Binding a helical face of a stress responsive A/B barrel protein

A helical surface built largely from alanine, valine and glycine poses an awkward chemical problem: its side chains offer little to grip and nothing to hydrogen-bond with, while the polar groups around them are already well served by water. Such is the site on this target, a stress responsive A/B barrel domain protein from Pseudomonadota. The structures and binding effects described here are computed, not measured.

The target sequence is: MIEHCVFIRFQDDVVPEKCLQLVQAFEDLQGQMDGLVSISAGHNTPFEAKSHGFEYGFIARFTSNKALLAYQADPRHQVLGAALVAHAQGGLDGIFVFDLAHS

The starting design, a 78-residue minibinder, is: SKLEELIRKYVEKAKEVARRAKAEGGKVSEIELLERVLPLNNIFLKEVEENGIELSPEEKRNIFYYFGAHAVPEWKKN

A model of the two together, with the target as the first chain:
């Protein structure tokens, strides 16, 4: 299993409603791709103040590396990813990715 | 470099897509704009390969997002 964690530091002028909309759009990919188990999108609950501005994101769960790679190559994902980058502070610099492999 | 020239060429093509979408009177959503930009990625990658330039899988993914990131502000211009 792989937890594909994607967190975004959005540009200052992107309002919270839009930030949430941009990450929640990824939930529409659920049930559309083999090996994609689930996608959960939301915002940080900053109890420890350690998010470094990455206040929004999603976690997508995959059965395998192959499933994750197929998801990344899918045009529907590519379009949604481009929308994130267009609104991220510093473009790709505002995108944090952590891929957690577990049993 | 040749790669930089190709990137600038396709950034301009992505901006042209954005200007045409804007000219449709606000009927084109941001997602529809990005769907129209997406085909430029395959054309760009083919031209890069034809010039003997090799990109890593990560570089290929990043350049795709770069074209979209230039198209969106152009589409939003007054």
């Amino acid at each position: 299993m792989i937890e594909h964690c994607v967190f975004i530091r959005f540009q200052d002028d992107v309002v919270p409603e839009k930030c949430l909309q941009l990450v929640q759009a990824f939930e529409d990919l659920q049930g559309q791709m083999d090996g994609l188990v689930s996608i959960s999108a939301g915002h940080n609950t900053p109890f420890e103040a350690k998010s470094h501005g990455f206040e929004y994101g999603f976690i997508a769960r995959f059965t395998s590396n192959k499933a994750l790679l197929a998801y990344q190559a899918d045009p529907r994902h590519q379009v949604l990813g481009a929308a994130l980058v267009a609104h991220a502070q510093g473009g790709l610099d505002g995108i944090f990715v952590f891929d957690l492999a577990h049993s | 470099s040749k790669l930089e020239e190709l990137i600038r060429k396709y950034v301009e093509k992505a901006k042209e897509v954005a200007r045409r979408a804007k000219a449709e009177g606000g009927k084109v959503s941001e997602i529809e704009l990005l769907e129209r930009v997406l085909p430029l990625n395959n054309i760009f990658l083919k031209e890069v390969e034809e010039n003997g330039i090799e990109l890593s899988p990560e570089e290929k993914r990043n350049i795709f997002y770069y074209f979209g990131a230039h198209a969106v502000p152009e589409w939003k211009k007054n």

The binder meets the site with its second and third helices. Each mutant is built on the best design so far, the reference, and compared with it. All swaps are in the binder, and target residues are identified as such.

We begin with threonine in place of Ile31 and alanine in place of Glu35, both of which rest against target Val79. Predicted binding goes down. The shorter side chains only graze Val79, so the pair probably leaves that valine poorly covered.

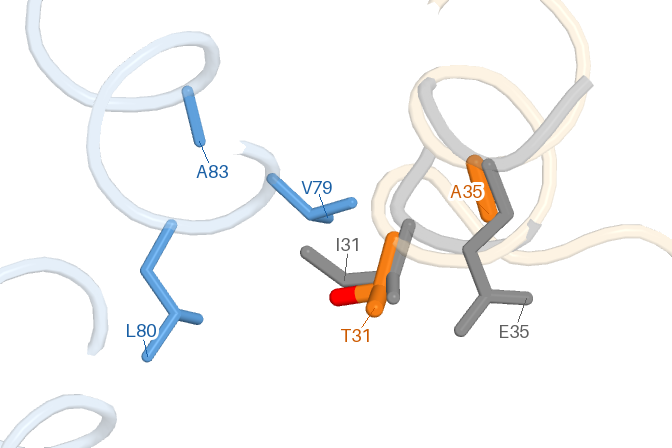
Threonine at 31 and alanine at 35 near target Val79, Leu80 and Ala83, with old side chains gray, new ones orange and target residues blue. Each close-up shows one of several predicted models, with close polar atoms joined by dashes; some don't hold up in repeat predictions, and the text doesn't count them.

Next comes valine in place of Asn62, which lies against target Leu92. The binder's computed affinity falls. Valine still meets Leu92 and might seem the more natural partner for it, so the contacts do not explain the loss.

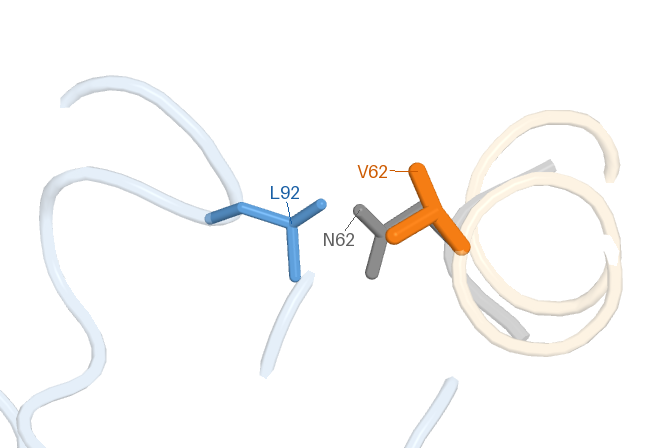
Valine in place of Asn62, beside target Leu92.

Phenylalanine in place of Leu34 is paired with valine in place of Ala69. The leucine sits on target Ala82 and Ala83, while the alanine brushes target Val85 and Ala86. This mutant looks like a far worse binder in the prediction. Phe34 adds target Val79 and Val69 settles onto Val85 and Ala86, but binder Val72 loses Ala86. The added bulk may prop the helices away from this low surface.

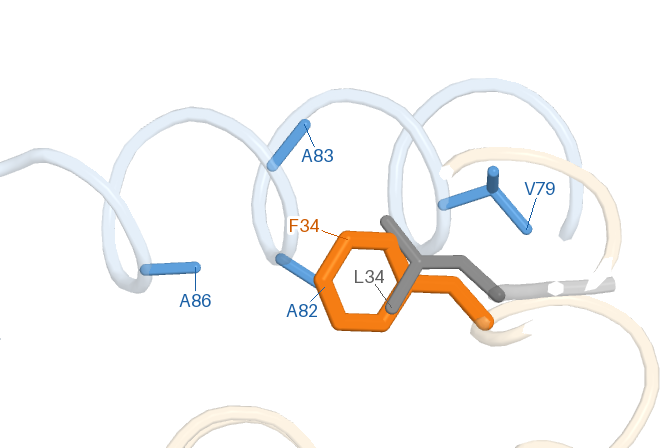
Phenylalanine in place of Leu34, with target Val79, Ala82, Ala83 and Ala86.

Now take aspartate in place of Glu35, which covers target Val79, and asparagine in place of Leu38, which lies on target Pro75 and Gln78. Set against the reference, this is a weaker predicted binder. Asp35 hardly reaches Val79, while Asn38 touches it and hydrogen-bonds to Gln78. An exposed hydrogen bond may be poor payment for lost nonpolar contact.

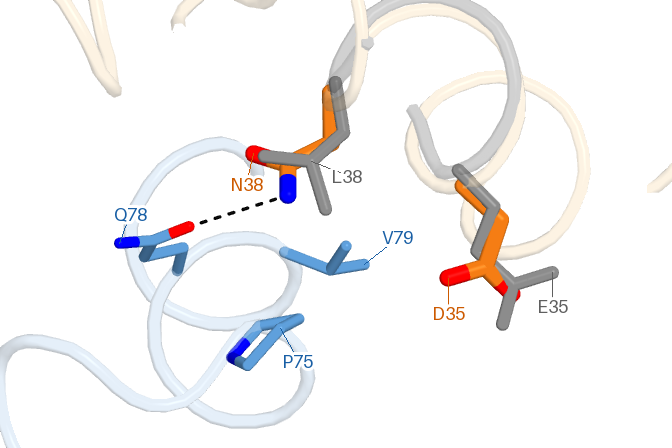
Asparagine at 38 and aspartate at 35, with target Pro75, Gln78 and Val79.

Isoleucine in place of Ala69 enlarges a residue that just skims target Val85 and Ala86. Predicted binding stays about where it was. Ile69 leans on Val85, and binder Tyr65 picks up target Leu92, to no clear benefit. Since a large side chain fits here, the earlier loss with Val69 may owe more to Phe34.

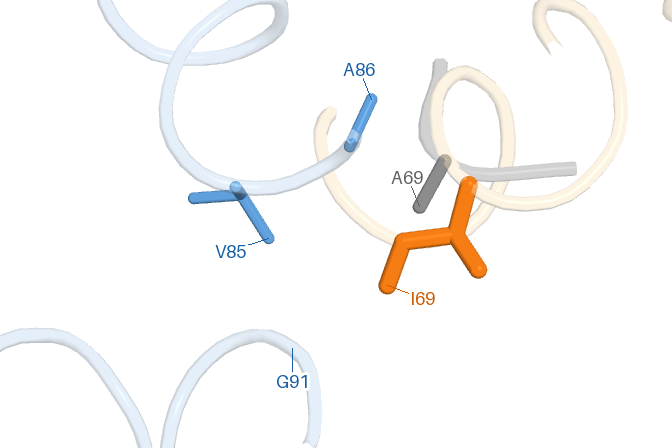
Isoleucine in place of Ala69, with target Val85, Ala86 and Gly91.

The next mutant has glutamate in place of Arg8, a first-helix residue with no lasting target contact, and phenylalanine in place of Tyr65, which lies across target Gly81, Ala82 and Val85. Modelled affinity rises, and this becomes the reference. Phe65 keeps those partners and adds target Gln78, while Glu8 stays clear of the target. Glycine leaves room for a ring to lie close, and dropping the hydroxyl may ease its burial, though the charge reversal could also contribute.

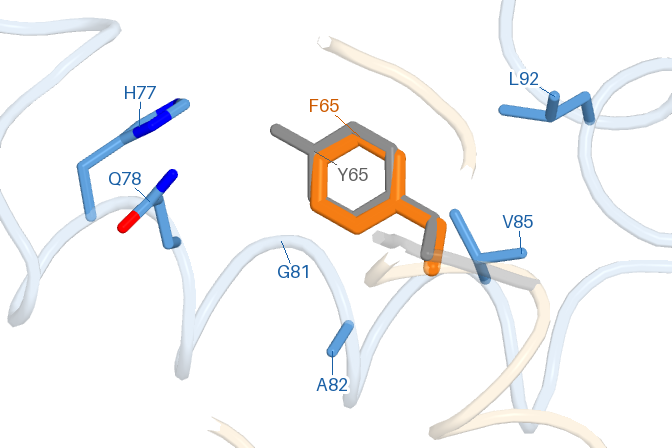
Phenylalanine in place of Tyr65, with target Gln78, Gly81, Ala82, Val85 and their neighbours.

Serine in place of Ala69 puts a hydroxyl on a side chain that now only brushes target Ala86. In the model it looks neither better nor worse than the reference. Ser69 lightly touches target Val85 and Ala86. With isoleucine also tolerated, this seems an undemanding edge position.

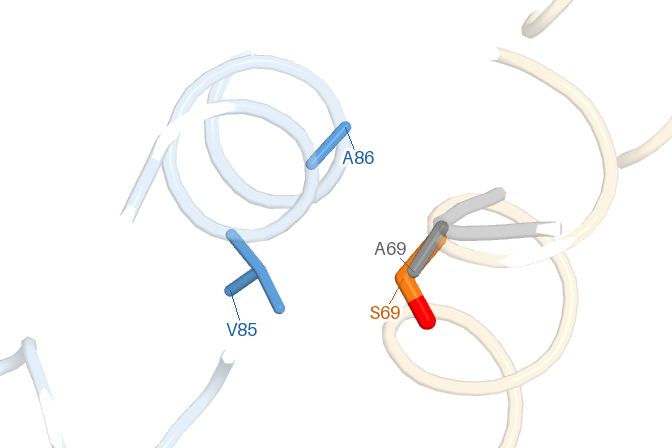
Serine in place of Ala69, beside target Val85 and Ala86.

Then come asparagine in place of Leu34, the partner of target Ala82 and Ala83, and leucine in place of Asn62, the partner of target Leu92. The mutant is predicted to be a far weaker binder, and no reliable bound arrangement emerges. An amide would be poorly satisfied against alanine methyl groups, but the other swap may share the blame, since valine at 62 was also unfavorable.

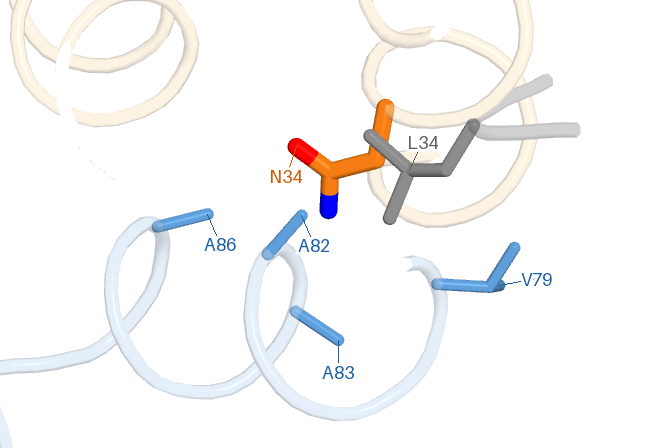
Asparagine in place of Leu34, with target Val79, Ala82, Ala83 and Ala86.

Valine in place of Leu38, which contacts target Pro75 and Gln78, comes with tyrosine in place of Phe65, which spans target Gln78, Gly81, Ala82 and Val85. Computed binding goes down. Val38 adds target Val79, Tyr65 trades Gln78 for target His77, and binder Phe64 loses Ala82. This fits a preference for phenylalanine at 65, although again the swap is not made alone.

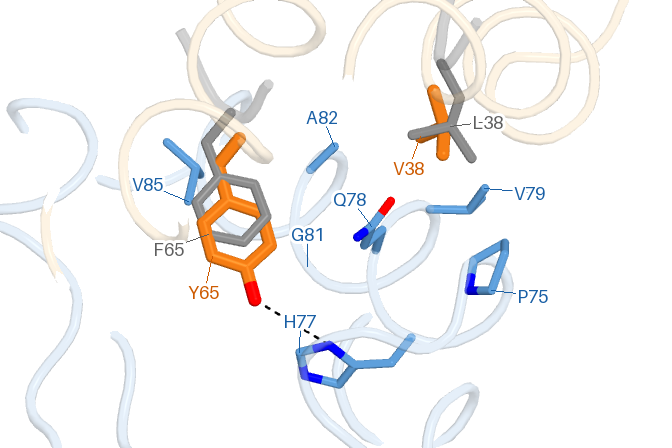
Tyrosine at 65 and valine at 38, along the target stretch from Pro75 to Val85.

Consider tyrosine in place of Leu38, again over target Pro75 and Gln78, with leucine in place of Phe64, whose ring rests on target Gln78 and Ala82. Predicted affinity falls. Tyr38 keeps the old partners and binder Ala69 closes on target Val85 and Ala86, but Leu64 scarcely reaches Gln78 and misses Ala82. The lost ring is a plausible cause.

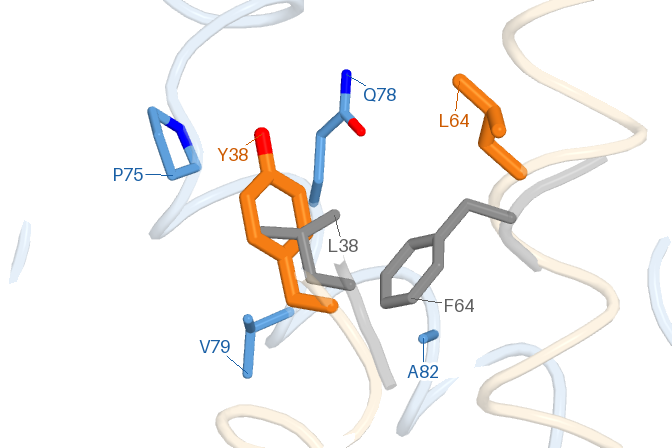
Tyrosine at 38 and leucine at 64, with target Pro75, Gln78, Val79 and Ala82.

At the same positions we try lysine in place of Leu38 and serine in place of Phe64, both neighbours of target Gln78. This looks like a far worse binder in the calculation. Lys38 lies on target Pro75 and Val79, and Ser64 only grazes Gln78. Binder Phe65 gains target His77 and binder Ala69 gains target Val85 and Ala86, but these apparently cannot replace two substantial hydrophobic side chains.

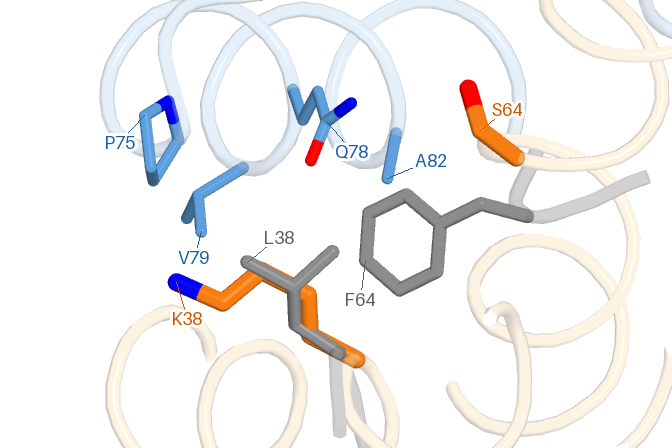
Lysine at 38 and serine at 64, with target Pro75, Gln78, Val79 and Ala82.

Asparagine in place of Glu30 alters a residue that forms a salt bridge with target Lys18 and both hydrogen-bonds to and rests against target His87. Beside the reference, this is a far weaker predicted binder, with no dependable placement on the target. This lone swap removes the charge and shortens the reach, suggesting that the glutamate anchors the binder.

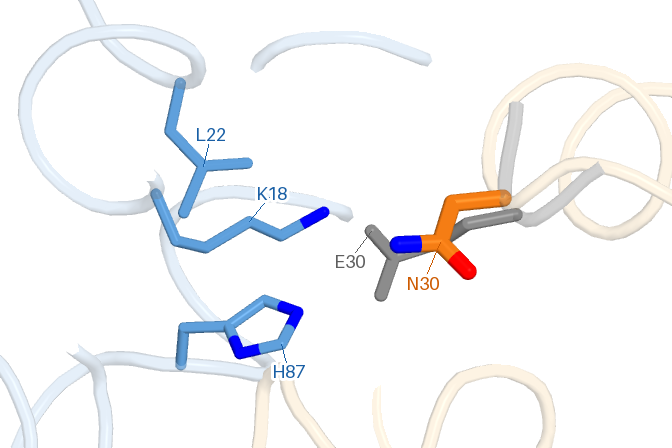
Asparagine in place of Glu30, laid onto the earlier design's pose near target Lys18, Leu22 and His87.

Methionine in place of Trp75 changes a third-helix residue with no persistent target contact. Predicted binding goes up, and the swap is carried into the reference. Met75 does not engage the target either, so the contacts leave the gain unexplained.

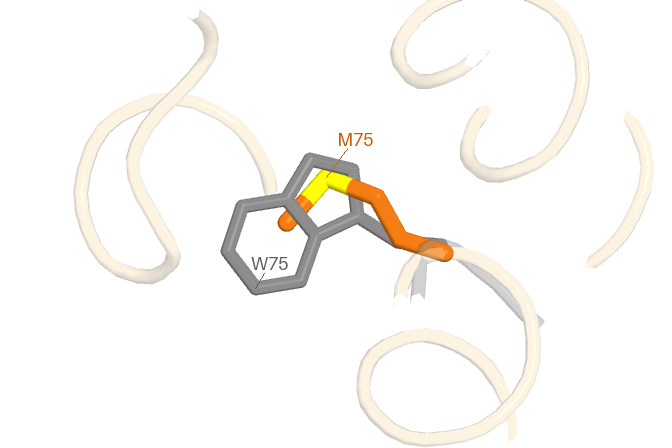
Methionine in place of Trp75, with no target residue near enough to draw.

Tryptophan in place of Glu30, the link to target Lys18 and His87, is combined with lysine in place of Leu34, which covers target Ala82 and Ala83. Modelled affinity falls steeply, and the complex cannot be placed with confidence. Tryptophan cannot form the salt bridge, and lysine would bring a charge to the alanines. Either could be enough.

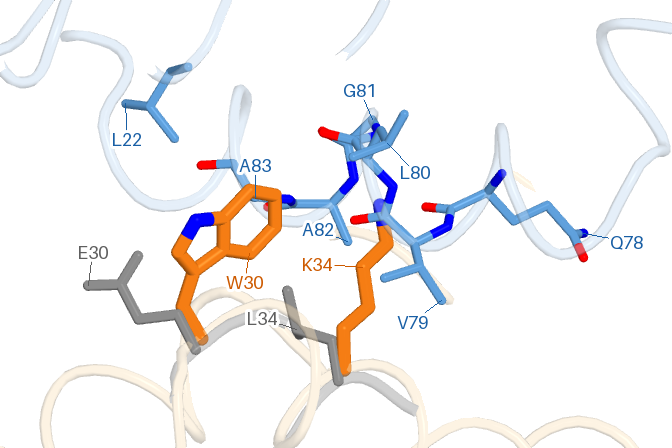
Lysine at 34 and tryptophan at 30, laid onto the earlier design's pose near target Leu22 and Gln78 through Ala83.

Next are threonine in place of Glu30, again the partner of target Lys18 and His87, and glutamine in place of Phe64, over target Gln78 and Ala82. The prediction makes this look like a far worse binder. Thr30 makes no sustained contact, and Gln64 touches and hydrogen-bonds to Gln78 but leaves Ala82. Binder Lys76 finds a hydrogen bond to His87, yet the new bonds seem poor substitutes for the carboxylate and the ring.

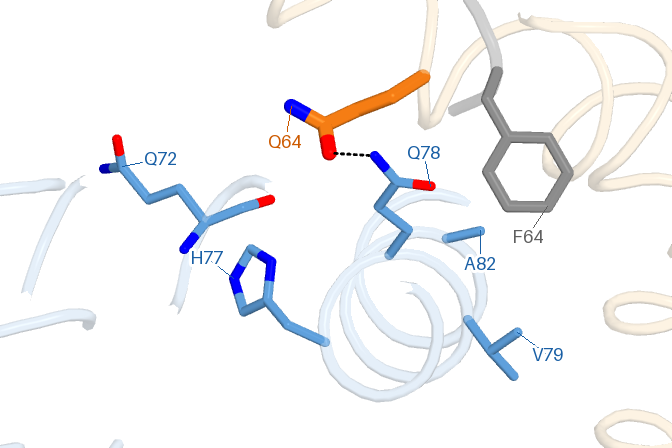
Glutamine in place of Phe64, with target Gln72, His77, Gln78, Val79 and Ala82.

Histidine in place of Asn41 changes a second-helix residue that has no regular contact with the target. This mutant is a stronger predicted binder and becomes the reference. His41 also stays off the target, but binder Leu38, about a turn away, shifts from target Pro75 to Val79. The benefit may be indirect, though that shift does not establish its cause.

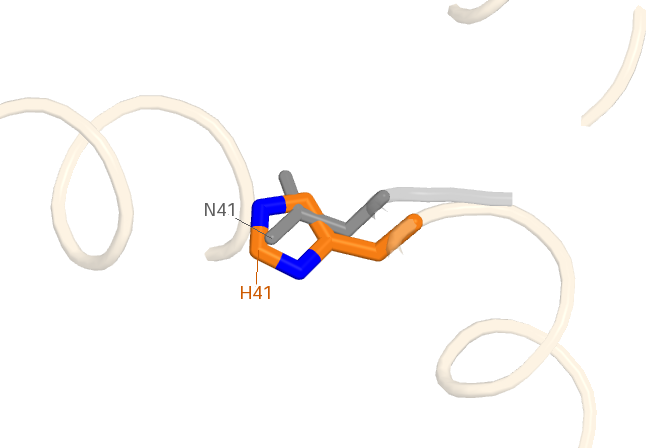
Histidine in place of Asn41, with no target residue close enough to show.

Tryptophan in place of Phe64 enlarges the ring over target Gln78 and Ala82. Computed binding is essentially unchanged, so phenylalanine stays. Trp64 keeps both partners and hydrogen-bonds to the Gln78 backbone. Binder Leu38 moves from target Val79 back to Pro75 and Gln78, and binder Phe65 trades Gln78 for target Leu92. Either ring seems adequate, perhaps because both reach Ala82, unlike leucine, serine or glutamine.

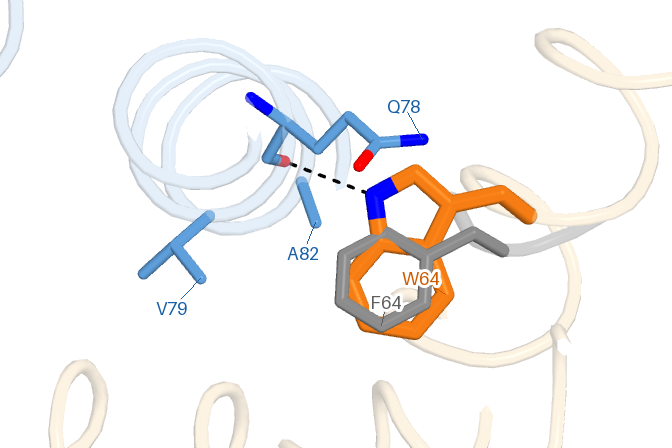
Tryptophan in place of Phe64, with target Gln78, Val79 and Ala82.

Serine in place of Arg61, which lies along target Gln72, is paired with alanine in place of Gly68, which just brushes target Ala86. Predicted affinity falls sharply. Ser61 hydrogen-bonds to target Gln78 instead, Ala68 presses on target Ala82, binder Phe65 gains target Leu92, and binder Leu38 loses target Val79. The new methyl may crowd a close approach, or the arginine's reach may be missed.

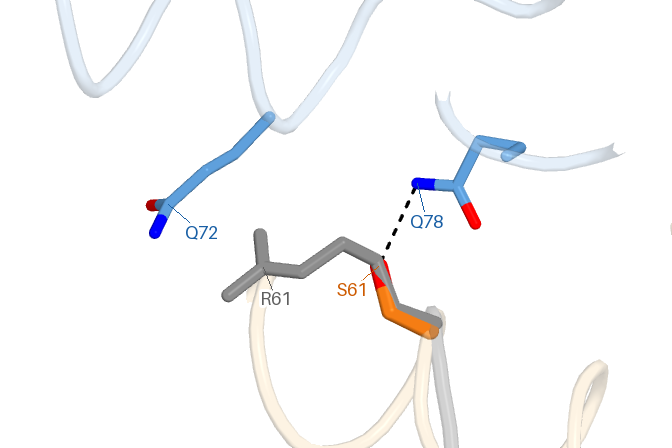
Serine in place of Arg61, with target Gln72 and Gln78.

The best design overall carries glutamate in place of Arg8, histidine in place of Asn41, phenylalanine in place of Tyr65 and methionine in place of Trp75. It is predicted to bind far better than the start, with a confidently modelled interface.

Its sequence is: SKLEELIEKYVEKAKEVARRAKAEGGKVSEIELLERVLPLHNIFLKEVEENGIELSPEEKRNIFFYFGAHAVPEMKKN

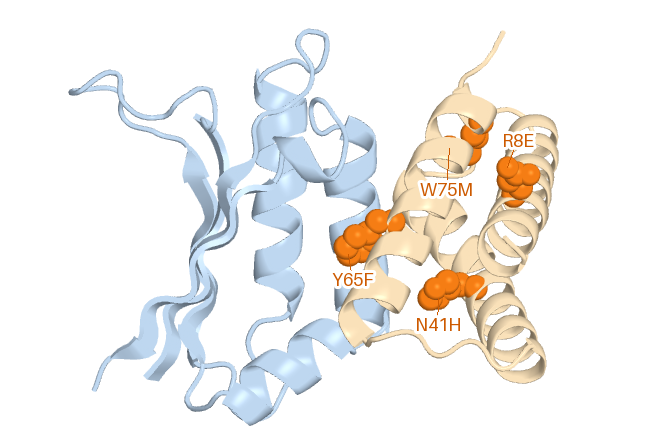
The final complex, with the target pale blue, the binder pale orange and side chains that differ from the start as orange spheres.

For this target, the predictions favor a close nonpolar fit with a charged anchor. Binder Glu30 supplies the anchor at target Lys18 and His87, and is the best-supported requirement. Binder Ile31, Glu35 and Leu38 should be long enough to cover target Val79, and leucine at 34 suits target Ala82 and Ala83. Position 64 favors an aromatic ring over target Gln78 and Ala82, and position 65 apparently prefers phenylalanine over target Gly81 and Val85. Binder Arg61, Asn62 and Val72 complete the rim at target Gln72, Leu92 and Ala86. Position 69 is permissive, and positions off the interface, such as 41 and 75, can improve predicted binding.

The predictions argue against removing the anchoring carboxylate or putting valine at 62. More tentatively, since the swaps came in pairs, they disfavor bulky or polar residues at 34, shortening Arg61 while filling in Gly68, and trading hydrophobic cover for hydrogen bonds to target Gln78.